A phenylalanine on one of its helices is the landmark of this site on a bacterial TerB family tellurite resistance protein. Leucines and a methionine add to the nonpolar surface, with a histidine, two acidic residues and a polar turn completing the site. The binder is a nanobody, numbered sequentially along its chain, as is the target. All structures and shifts in binding here are computed, and none has been confirmed by measurement.

Target: MTKDAFKERGKAFEARYFSKLSEEKAKALKNKLQKEHDLEELQNQTGITDTDLLGRLLDHGITAAEITSLTLFPIAYVAWADGKLDAKEKEAIAKACHDFGITKNSATMELMQSWLDHPTDEELFELWTQWMQALLEHMEPDDAKGFGINIKNKTLSVAKASRSFLGLGAAISHTEQEVLNKVQKVLQI

Starting nanobody: DVQLVESGGGVVQPGGSLRLSCVASGYLSSFDMIGWYRQAPGKEREKVAHILGGVGPFYADSAKGRFTISRDESKNTVYLQMNSLRPEDTAAYYCRAQRLLRREDYWGQGTLVTVSS

Here is the predicted structure of the unmutated complex.
């Protein structure tokens, strides 16, 4: 390899390396700006100023568009109580939610589907807990109690309807009831 | 400031129907809770129905089976369809929109519903 050919190979390698690095830096900057935008939007929607909490919500796919839909998380939490959720159960839960008034292509239905695709984790339950407690604290006491009862009743109704649709009878399982009791404790009812 | 304007009230015979509308000057999708309240003469204001974000509707016991709350985000409008109306449904009906954690709470000026023969 001649001195000039070696020098030109070195320049081509350096140019390719710096072009790749520049693309990675541009992607990282775009992702950072998008997360900052999503944080600002979620803060404006909710009034939450705790950036760690906002970041954790976003990490679970909860943006400003989905934050009020987080209220329905107990439906998925109860659905995973027995540790298994097959495609027929998922379909029955989605149908029960639709019959209950959640539209098919809504952000709420999309978020619900996401939760039904993977076992729910305890961090998501803790995020729901923090969201729900904050929401209830900002309601008048009689409204807060009624709201908690309504969320429990929606959760129970969907569980019963999905079991009936599957031919399992209307009674929920013991493990589903234990999970529902955890939900009720958060709702302060 | 957000403005809420109700319309659709009027006088109707028992068993009749009315559809109330509430048009917002801001985007309805930005509110956590949107609902309808009513106040009959000499009574305290009471909740009739509300929608929490993308969650389905909630109804007071007095409204279940007869009233339907819905919204059309493209028109920035929330509706209350009232069927099988009775004299005890006579009240001023108010639209309410809230961003709960921001402590924002907006009321319309109301629309009058009278159910009488």
């Amino acid at each position: 390899m001649t001195k000039d050919a070696f020098k030109e190979r070195g320049k081509a390698f350096e140019a390719r390396y710096f072009s790749k690095l520049s693309e990675e830096k541009a992607k990282a900057l775009k992702n950072k700006l998008q997360k900052e935008h999503d944080l600002e939007e979620l803060q404006n929607q909710t009034g939450i100023t705790d950036t760690d909490l906002l970041g954790r919500l976003l990490d679970h796919g909860i943006t400003a568009a989905e934050i009020t839909s987080l209220t329905l998380f107990p439906i998925a939490y109860v659905a995973w109580a027995d540790g298994k959720l097959d495609a027929k159960e998922k379909e029955a839960i989605a149908k029960a939610c639709h019959d209950f008034g959640i539209t098919k292509n809504s952000a709420t239905m999309e978020l619900m589907q996401s939760w039904l695709d993977h076992p729910t984790d305890e961090e998501l339950f803790e995020l729901w807990t923090q969201w729900m407690q904050a929401l209830l604290e900002h309601m008048e006491p009689d409204d807060a109690k009624g709201f908690g009862i309504n969320i429990k009743n929606k959760t129970l109704s969907v569980a019963k309807a999905s079991r009936s649709f599957l031919g399992l009878g209307a009674a929920i399982s013991h493990t589903e009831q234990e999970v529902l009791n955890k939900v009720q404790k958060v709702l302060q009812i | 400031d957000v403005q809420l304007v109700e319309s659709g009230g009027g006088v109707v015979q028992p068993g009749g129907s009315l559809r109330l509308s509430c048009v917002a000057s801001g985007y309805l999708s930005s509110f956590d809770m949107i609902g309808w309240y009513r106040q009959a003469p000499g009574k305290e204001r009471e909740k009739v129905a509300h929608i929490l974000g993308g969650v389905g509707p909630f109804y007071a016991d007095s409204a279940k089976g007869r009233f339907t709350i819905s919204r059309d985000e493209s028109k920035n409008t929330v509706y209350l369809q009232m069927n099988s109306l009775r004299p005890e449904d006579t009240a001023a009906y108010y639209c309410r929109a809230q961003r709960l954690l921001r402590r924002e709470d907006y009321w319309g000026q109301g629309t009058l519903v009278t159910v009488s023969s």

At the start, the binder's CDR2 lies against that phenylalanine, F147, and the target's T71 and L72. CDR3 covers the target's L135, H138 and M139 and reaches the turn around N44, while CDR1 hydrogen-bonds to the target's Q45. The binder's K47 and R96 pair with the target's D143 and E140, respectively. Each round modifies the best design so far, the template.

## Round 1: G56→A

With G56→A in CDR2, the binder is predicted to outperform the template. The glycine only grazed the target's G101 and I102, whereas the alanine, in a shifted pose, rests on the target's F147 and N150. A methyl group suits an aromatic face and may also steady the loop, though the shift rearranges several other contacts. A56 is carried forward.

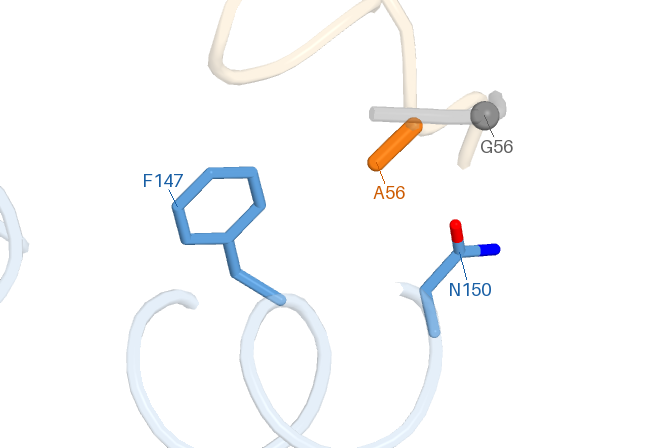
G56→A by the target's F147 and N150, with the old binder laid onto the new pose (old side chain gray, new orange, target blue). Each close-up shows one of several predicted models, with close polar atoms joined by dashes; the discussion ignores those that don't recur across predictions.

## Round 2: G54→N

The G54→N variant's engagement with the target is predicted to fade. Either residue at this CDR2 position only brushes the target's T68, so the amide finds no partner, and the binder's L52 loses touch with the target's D143. The contacts explain little beyond that. G54 stays.

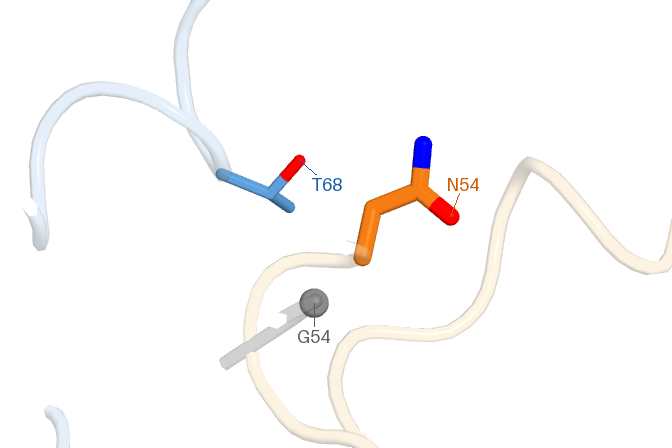
G54→N beside the target's T68.

## Round 3: R102→L

For R102→L in CDR3, the modelled interface is about as good as the template's. Arginine hydrogen-bonds to the backbone of the target's N44 and lies along the turn through G47. Leucine cannot make that bond but still covers the target's Q45, T46 and G47, and the binder's Y27 picks up Q45, which may compensate. The template keeps R102.

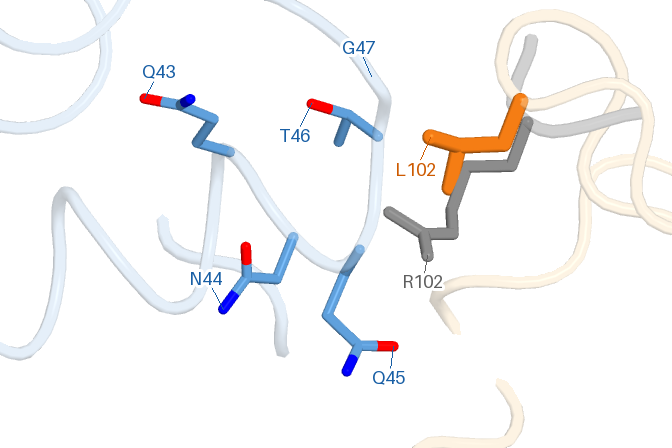
R102→L against the target's Q43 to G47.

## Round 4: G53→L, F58→L, Q98→R

Carrying G53→L and F58→L in CDR2 and Q98→R in CDR3, the binder is expected to beat the template. G53 offered a backbone hydrogen bond to the target's T71; leucine instead packs against T71, L135 and F147, a largely nonpolar group. L58 sits on the target's G146 as the phenylalanine did, and R98 just reaches the target's H138, where glutamine had no lasting contact. The leucine at 53 is the most visible difference, but the credit belongs to the set, and all three are kept.

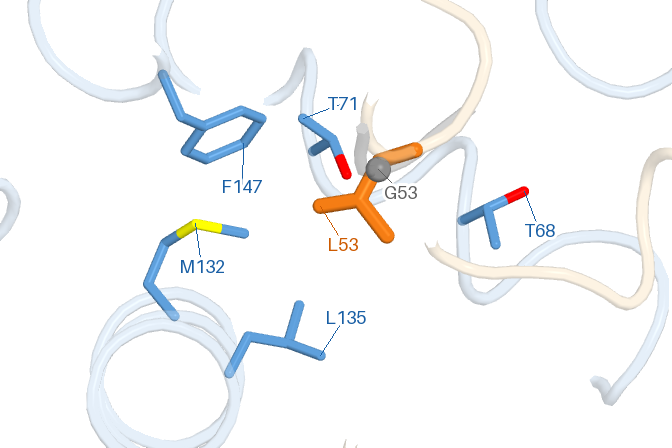
G53→L among the target's T68, T71, M132, L135 and F147.

## Round 5: S30→L, L100→T, L101→F

With S30→L in CDR1 and L100→T and L101→F in CDR3, predicted engagement weakens. Position 30 skims the target's Q45 either way. L100 covered the target's L135, H138 and M139, but the smaller, more polar threonine keeps only H138. F101 retains the leucine's hold on the target's A134, L135 and H138 and spreads onto W131 and Q45 to G47, while the binder's R102 loses its hydrogen bond. Lost nonpolar cover or crowding at the turn could be responsible. None is kept.

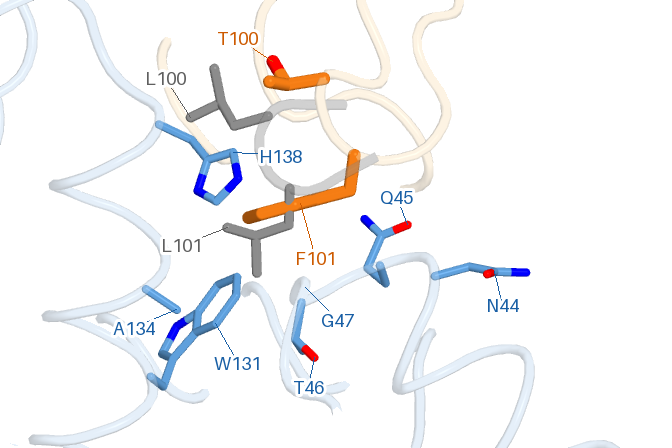
L101→F and L100→T near the target's N44 to G47, W131, A134 and H138.

## Round 6: G54→N

On the present template, G54→N gives a computed interface of about equal quality. Glycine has no stable contact here, whereas asparagine now hydrogen-bonds to the target's T68, and the binder's V55 gains the target's T71. The new bond may only repay the cost of taking the amide out of water. G54 remains.

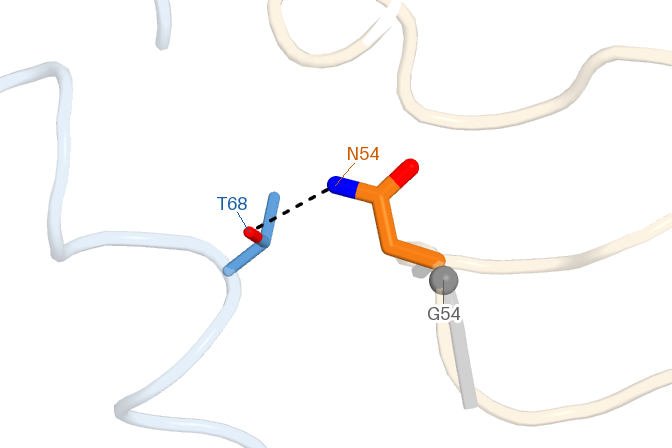
G54→N with the target's T68.

## Round 7: R102→L

Tried in this background, R102→L is predicted to perform like the template. The hydrogen bond to the target's N44 backbone gives way to packing on its G47, apparently an even trade. R102 stays.

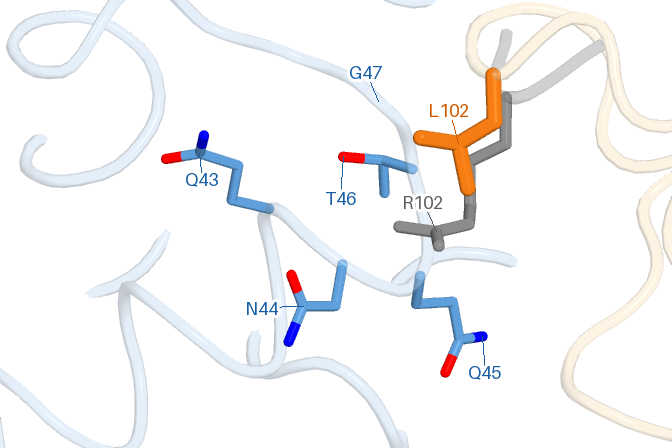
R102→L along the target's turn, Q43 to G47.

## Round 8: L53→A

The L53→A variant's predicted engagement holds steady. Alanine still meets the target's T71 and F147 but falls short of L135, which the binder's D32 now touches, and the binder's V55 gains T71. A small nonpolar side chain seems sufficient when its neighbours take up the slack. With no gain, L53 is retained.

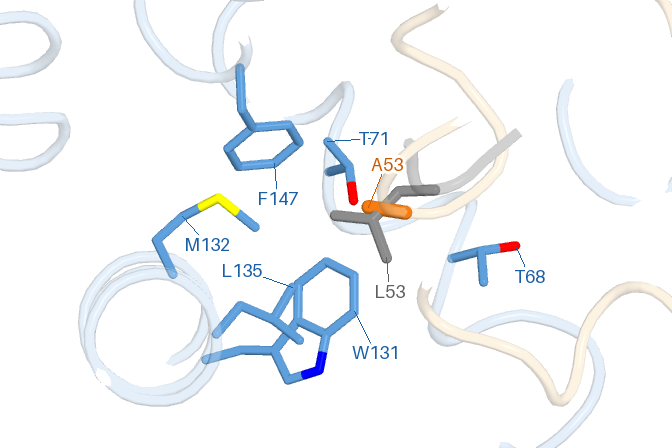
L53→A facing the target's T68, T71, W131, M132, L135 and F147.

## Round 9: L53→I

The modelled interface for L53→I is worse than the template's. Isoleucine keeps the leucine's partners on the target, T71, L135 and F147, and adds T68 and M139, so the contacts do not explain the drop. Since both alanine and leucine are accommodated, I suspect that branching next to the backbone fits poorly in a position that began as glycine. L53 stays.

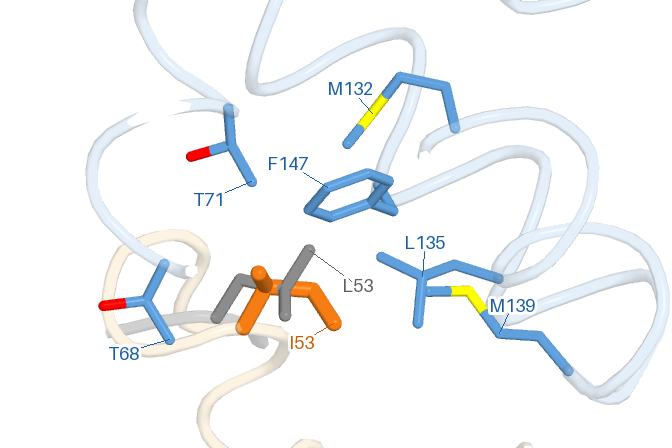
L53→I among the target's T68, T71, M132, L135, M139 and F147.

## Round 10: P57→T

With P57→T in CDR2, the binder is predicted to do better than the template. Neither residue does more than graze the target's N150. The gains lie elsewhere: the binder's V55 settles on the target's T71, and its R98 hydrogen-bonds to the backbone of the target's H138. Removing the proline ring plausibly lets the loop seat more comfortably. T57 joins the template.

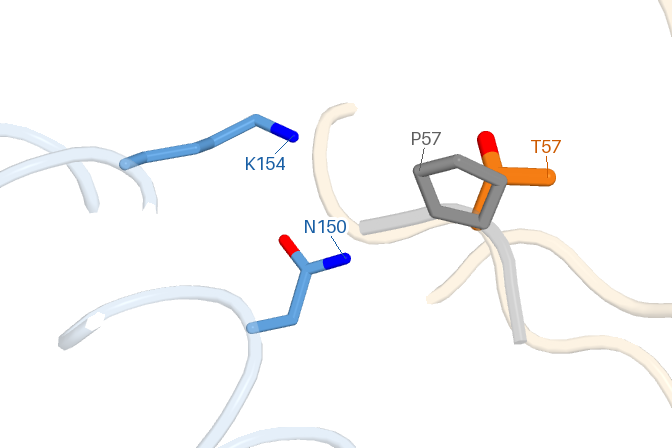
P57→T near the target's N150 and K154.

## Round 11: L52→P

Engagement is expected to fall sharply with L52→P in CDR2. Proline touches the target's F147 just as leucine did, and the only loss is the binder's R102 packing on the target's N44, too little to account for the result. Proline restricts the backbone and lacks an amide hydrogen, so it may strain the start of the loop. L52 is retained.

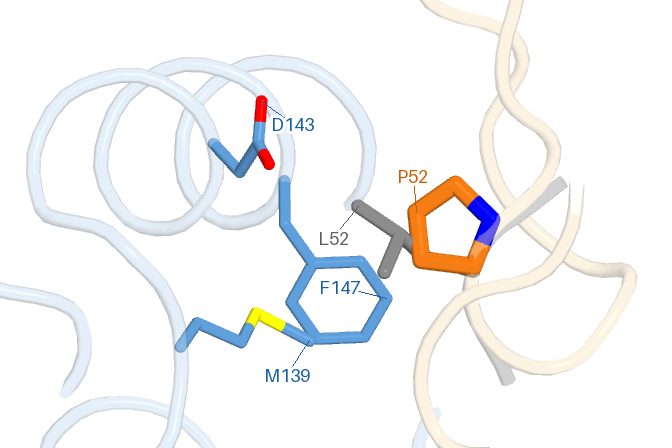
L52→P beside the target's M139, D143 and F147.

## Round 12: S30→Y, H50→K, L58→Y

For S30→Y in CDR1 with H50→K and L58→Y in CDR2, the computed interface is poorer than the template's. Y30 packs on the target's Q45 in place of a backbone hydrogen bond, and Y58 adds a hydrogen bond to the backbone of the target's G146. K50 turns the histidine's hydrogen bond with the target's D143 into a salt bridge, but the binder's K47 loses its bridges to both E140 and D143. The two lysines may be competing for one acidic patch, although no change is isolated here. All three are dropped.

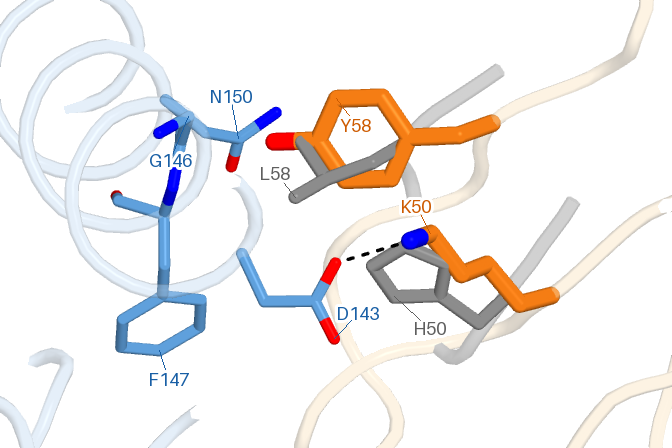
L58→Y and H50→K by the target's D143, G146, F147 and N150.

## Round 13: L53→S, L58→Y, R102→H

Combining L53→S, L58→Y and R102→H, the binder is predicted to fall far below the template. Serine hydrogen-bonds to the target's T71 and still touches F147, but gives up W131 and L135. Y58 loses the leucine's seat on the target's G146, while H102 bonds to the backbone of both N44 and G47 in the target's turn. The binder's K47 also parts from the target's E140, and its H50 from D143. The new hydrogen bonds apparently cannot make up for the lost packing and polar pairs. The template stands.

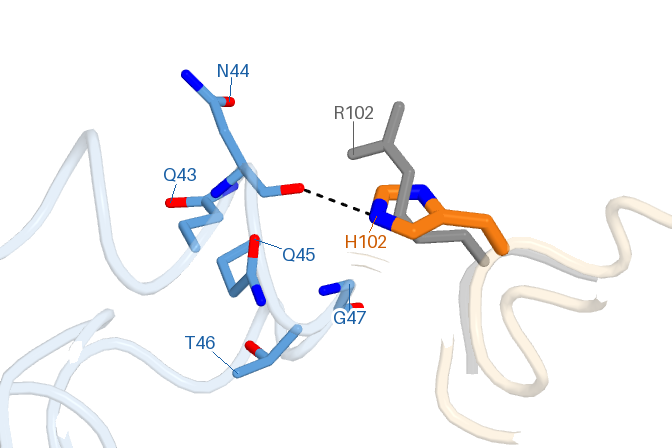
R102→H against the target's Q43 to G47.

## Round 14: R102→L

With T57 now in place, R102→L again leaves predicted engagement about level. Leucine exchanges the arginine's contacts with the target's N44 for packing on T46 and G47, and the binder's R98 loses its bond to the target's H138. The turn seems to accept either polar or nonpolar contact. R102 stays.

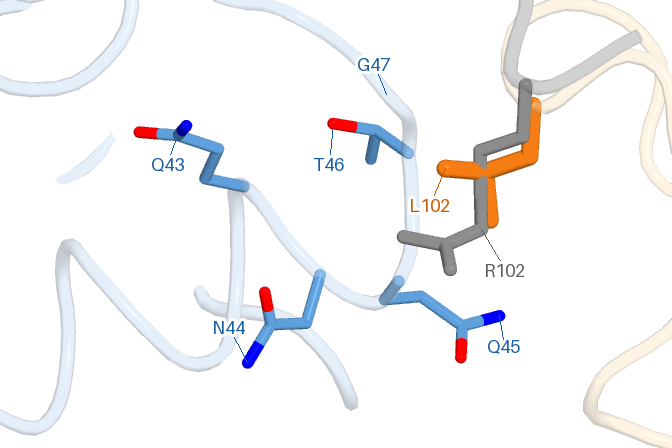
R102→L next to the target's Q43 to G47.

## Round 15: L58→R, R98→N, L100→D

The predicted interface for L58→R, R98→N and L100→D is far worse than the template's. The variant cannot be placed reliably, so only the old contacts are known: L58 on the target's G146, R98 on its H138 backbone, and L100 across its L135, H138 and M139. A carboxylate on that mostly nonpolar surface, near the target's E140, is a reasonable suspect, but the other changes may contribute. None is carried forward.

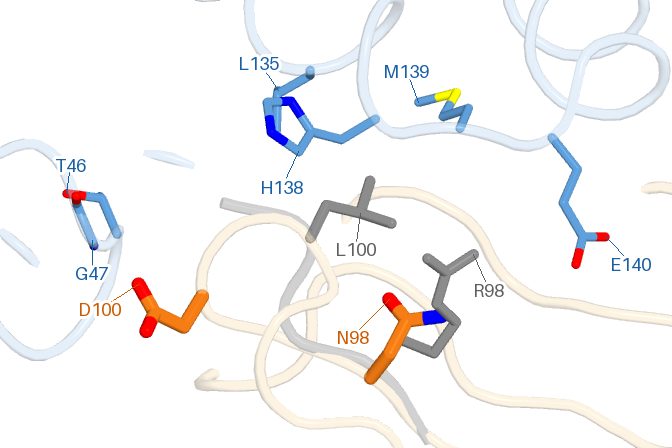
L100→D and R98→N, with the variant laid onto the earlier design's pose, near the target's T46, G47, L135, H138, M139 and E140.

## Round 16: T57→L, L58→Q, R102→N

With T57→L, L58→Q and R102→N, the binder is expected to underperform the template. L57 stays marginal at the target's N150, and Q58 leaves the target's G146 to brush D143. N102 keeps the hydrogen bond to the target's N44 backbone but not the packing. The links from the binder's K47 to the target's E140 and from its H50 to D143 disappear again, which may be part of the cost. These changes are discarded.

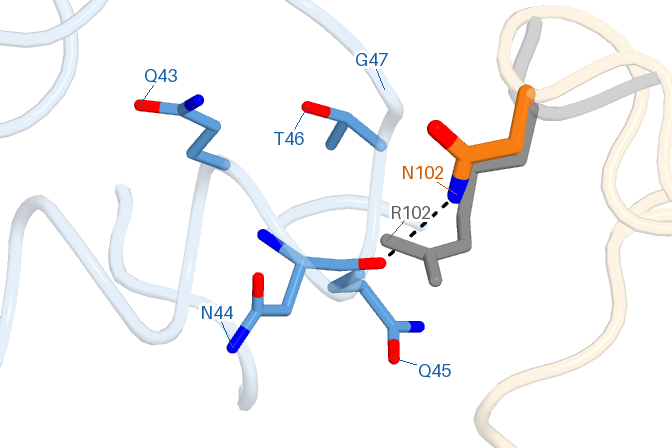
R102→N at the target's Q43 to G47.

## What the target wants

The best design is the template from round 10, carrying G53→L, G56→A, P57→T, F58→L and Q98→R. It is predicted to bind far better than the start, with a confidently modelled interface.

Final nanobody: DVQLVESGGGVVQPGGSLRLSCVASGYLSSFDMIGWYRQAPGKEREKVAHILLGVATLYADSAKGRFTISRDESKNTVYLQMNSLRPEDTAAYYCRARRLLRREDYWGQGTLVTVSS

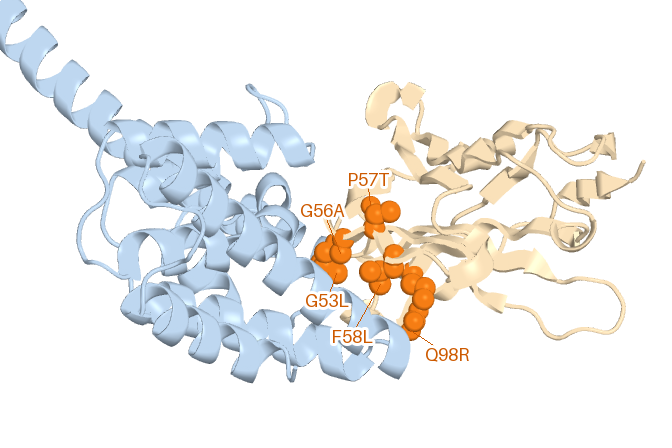
The whole final complex, with the target pale blue, the binder pale orange and the side chains that differ from the start as orange spheres.

The predictions favor nonpolar CDR2 side chains around the target's F147: leucine at 52, leucine or alanine at 53, and alanine at 56, with threonine preferred to proline at 57. The binder's V55 covers the target's T71 and L72, and its L58 rests on G146. In CDR3, L100 and L101 lie over the target's L135 and H138, with R98 bonding to the H138 backbone. The binder's K47, H50 and R96 supply positive charges and hydrogen-bond donors for the target's E140 and D143. Position 102 does equally well with arginine or leucine, and asparagine at 54 brings no advantage.

The predictions disfavor proline at 52 and isoleucine at 53. Less certainly, because these came in combinations, they argue against polar replacements for L53, L58 or L100, and against changes that pull K47 off the acidic pair. Extra contacts or hydrogen bonds do not by themselves make a better predicted binder here.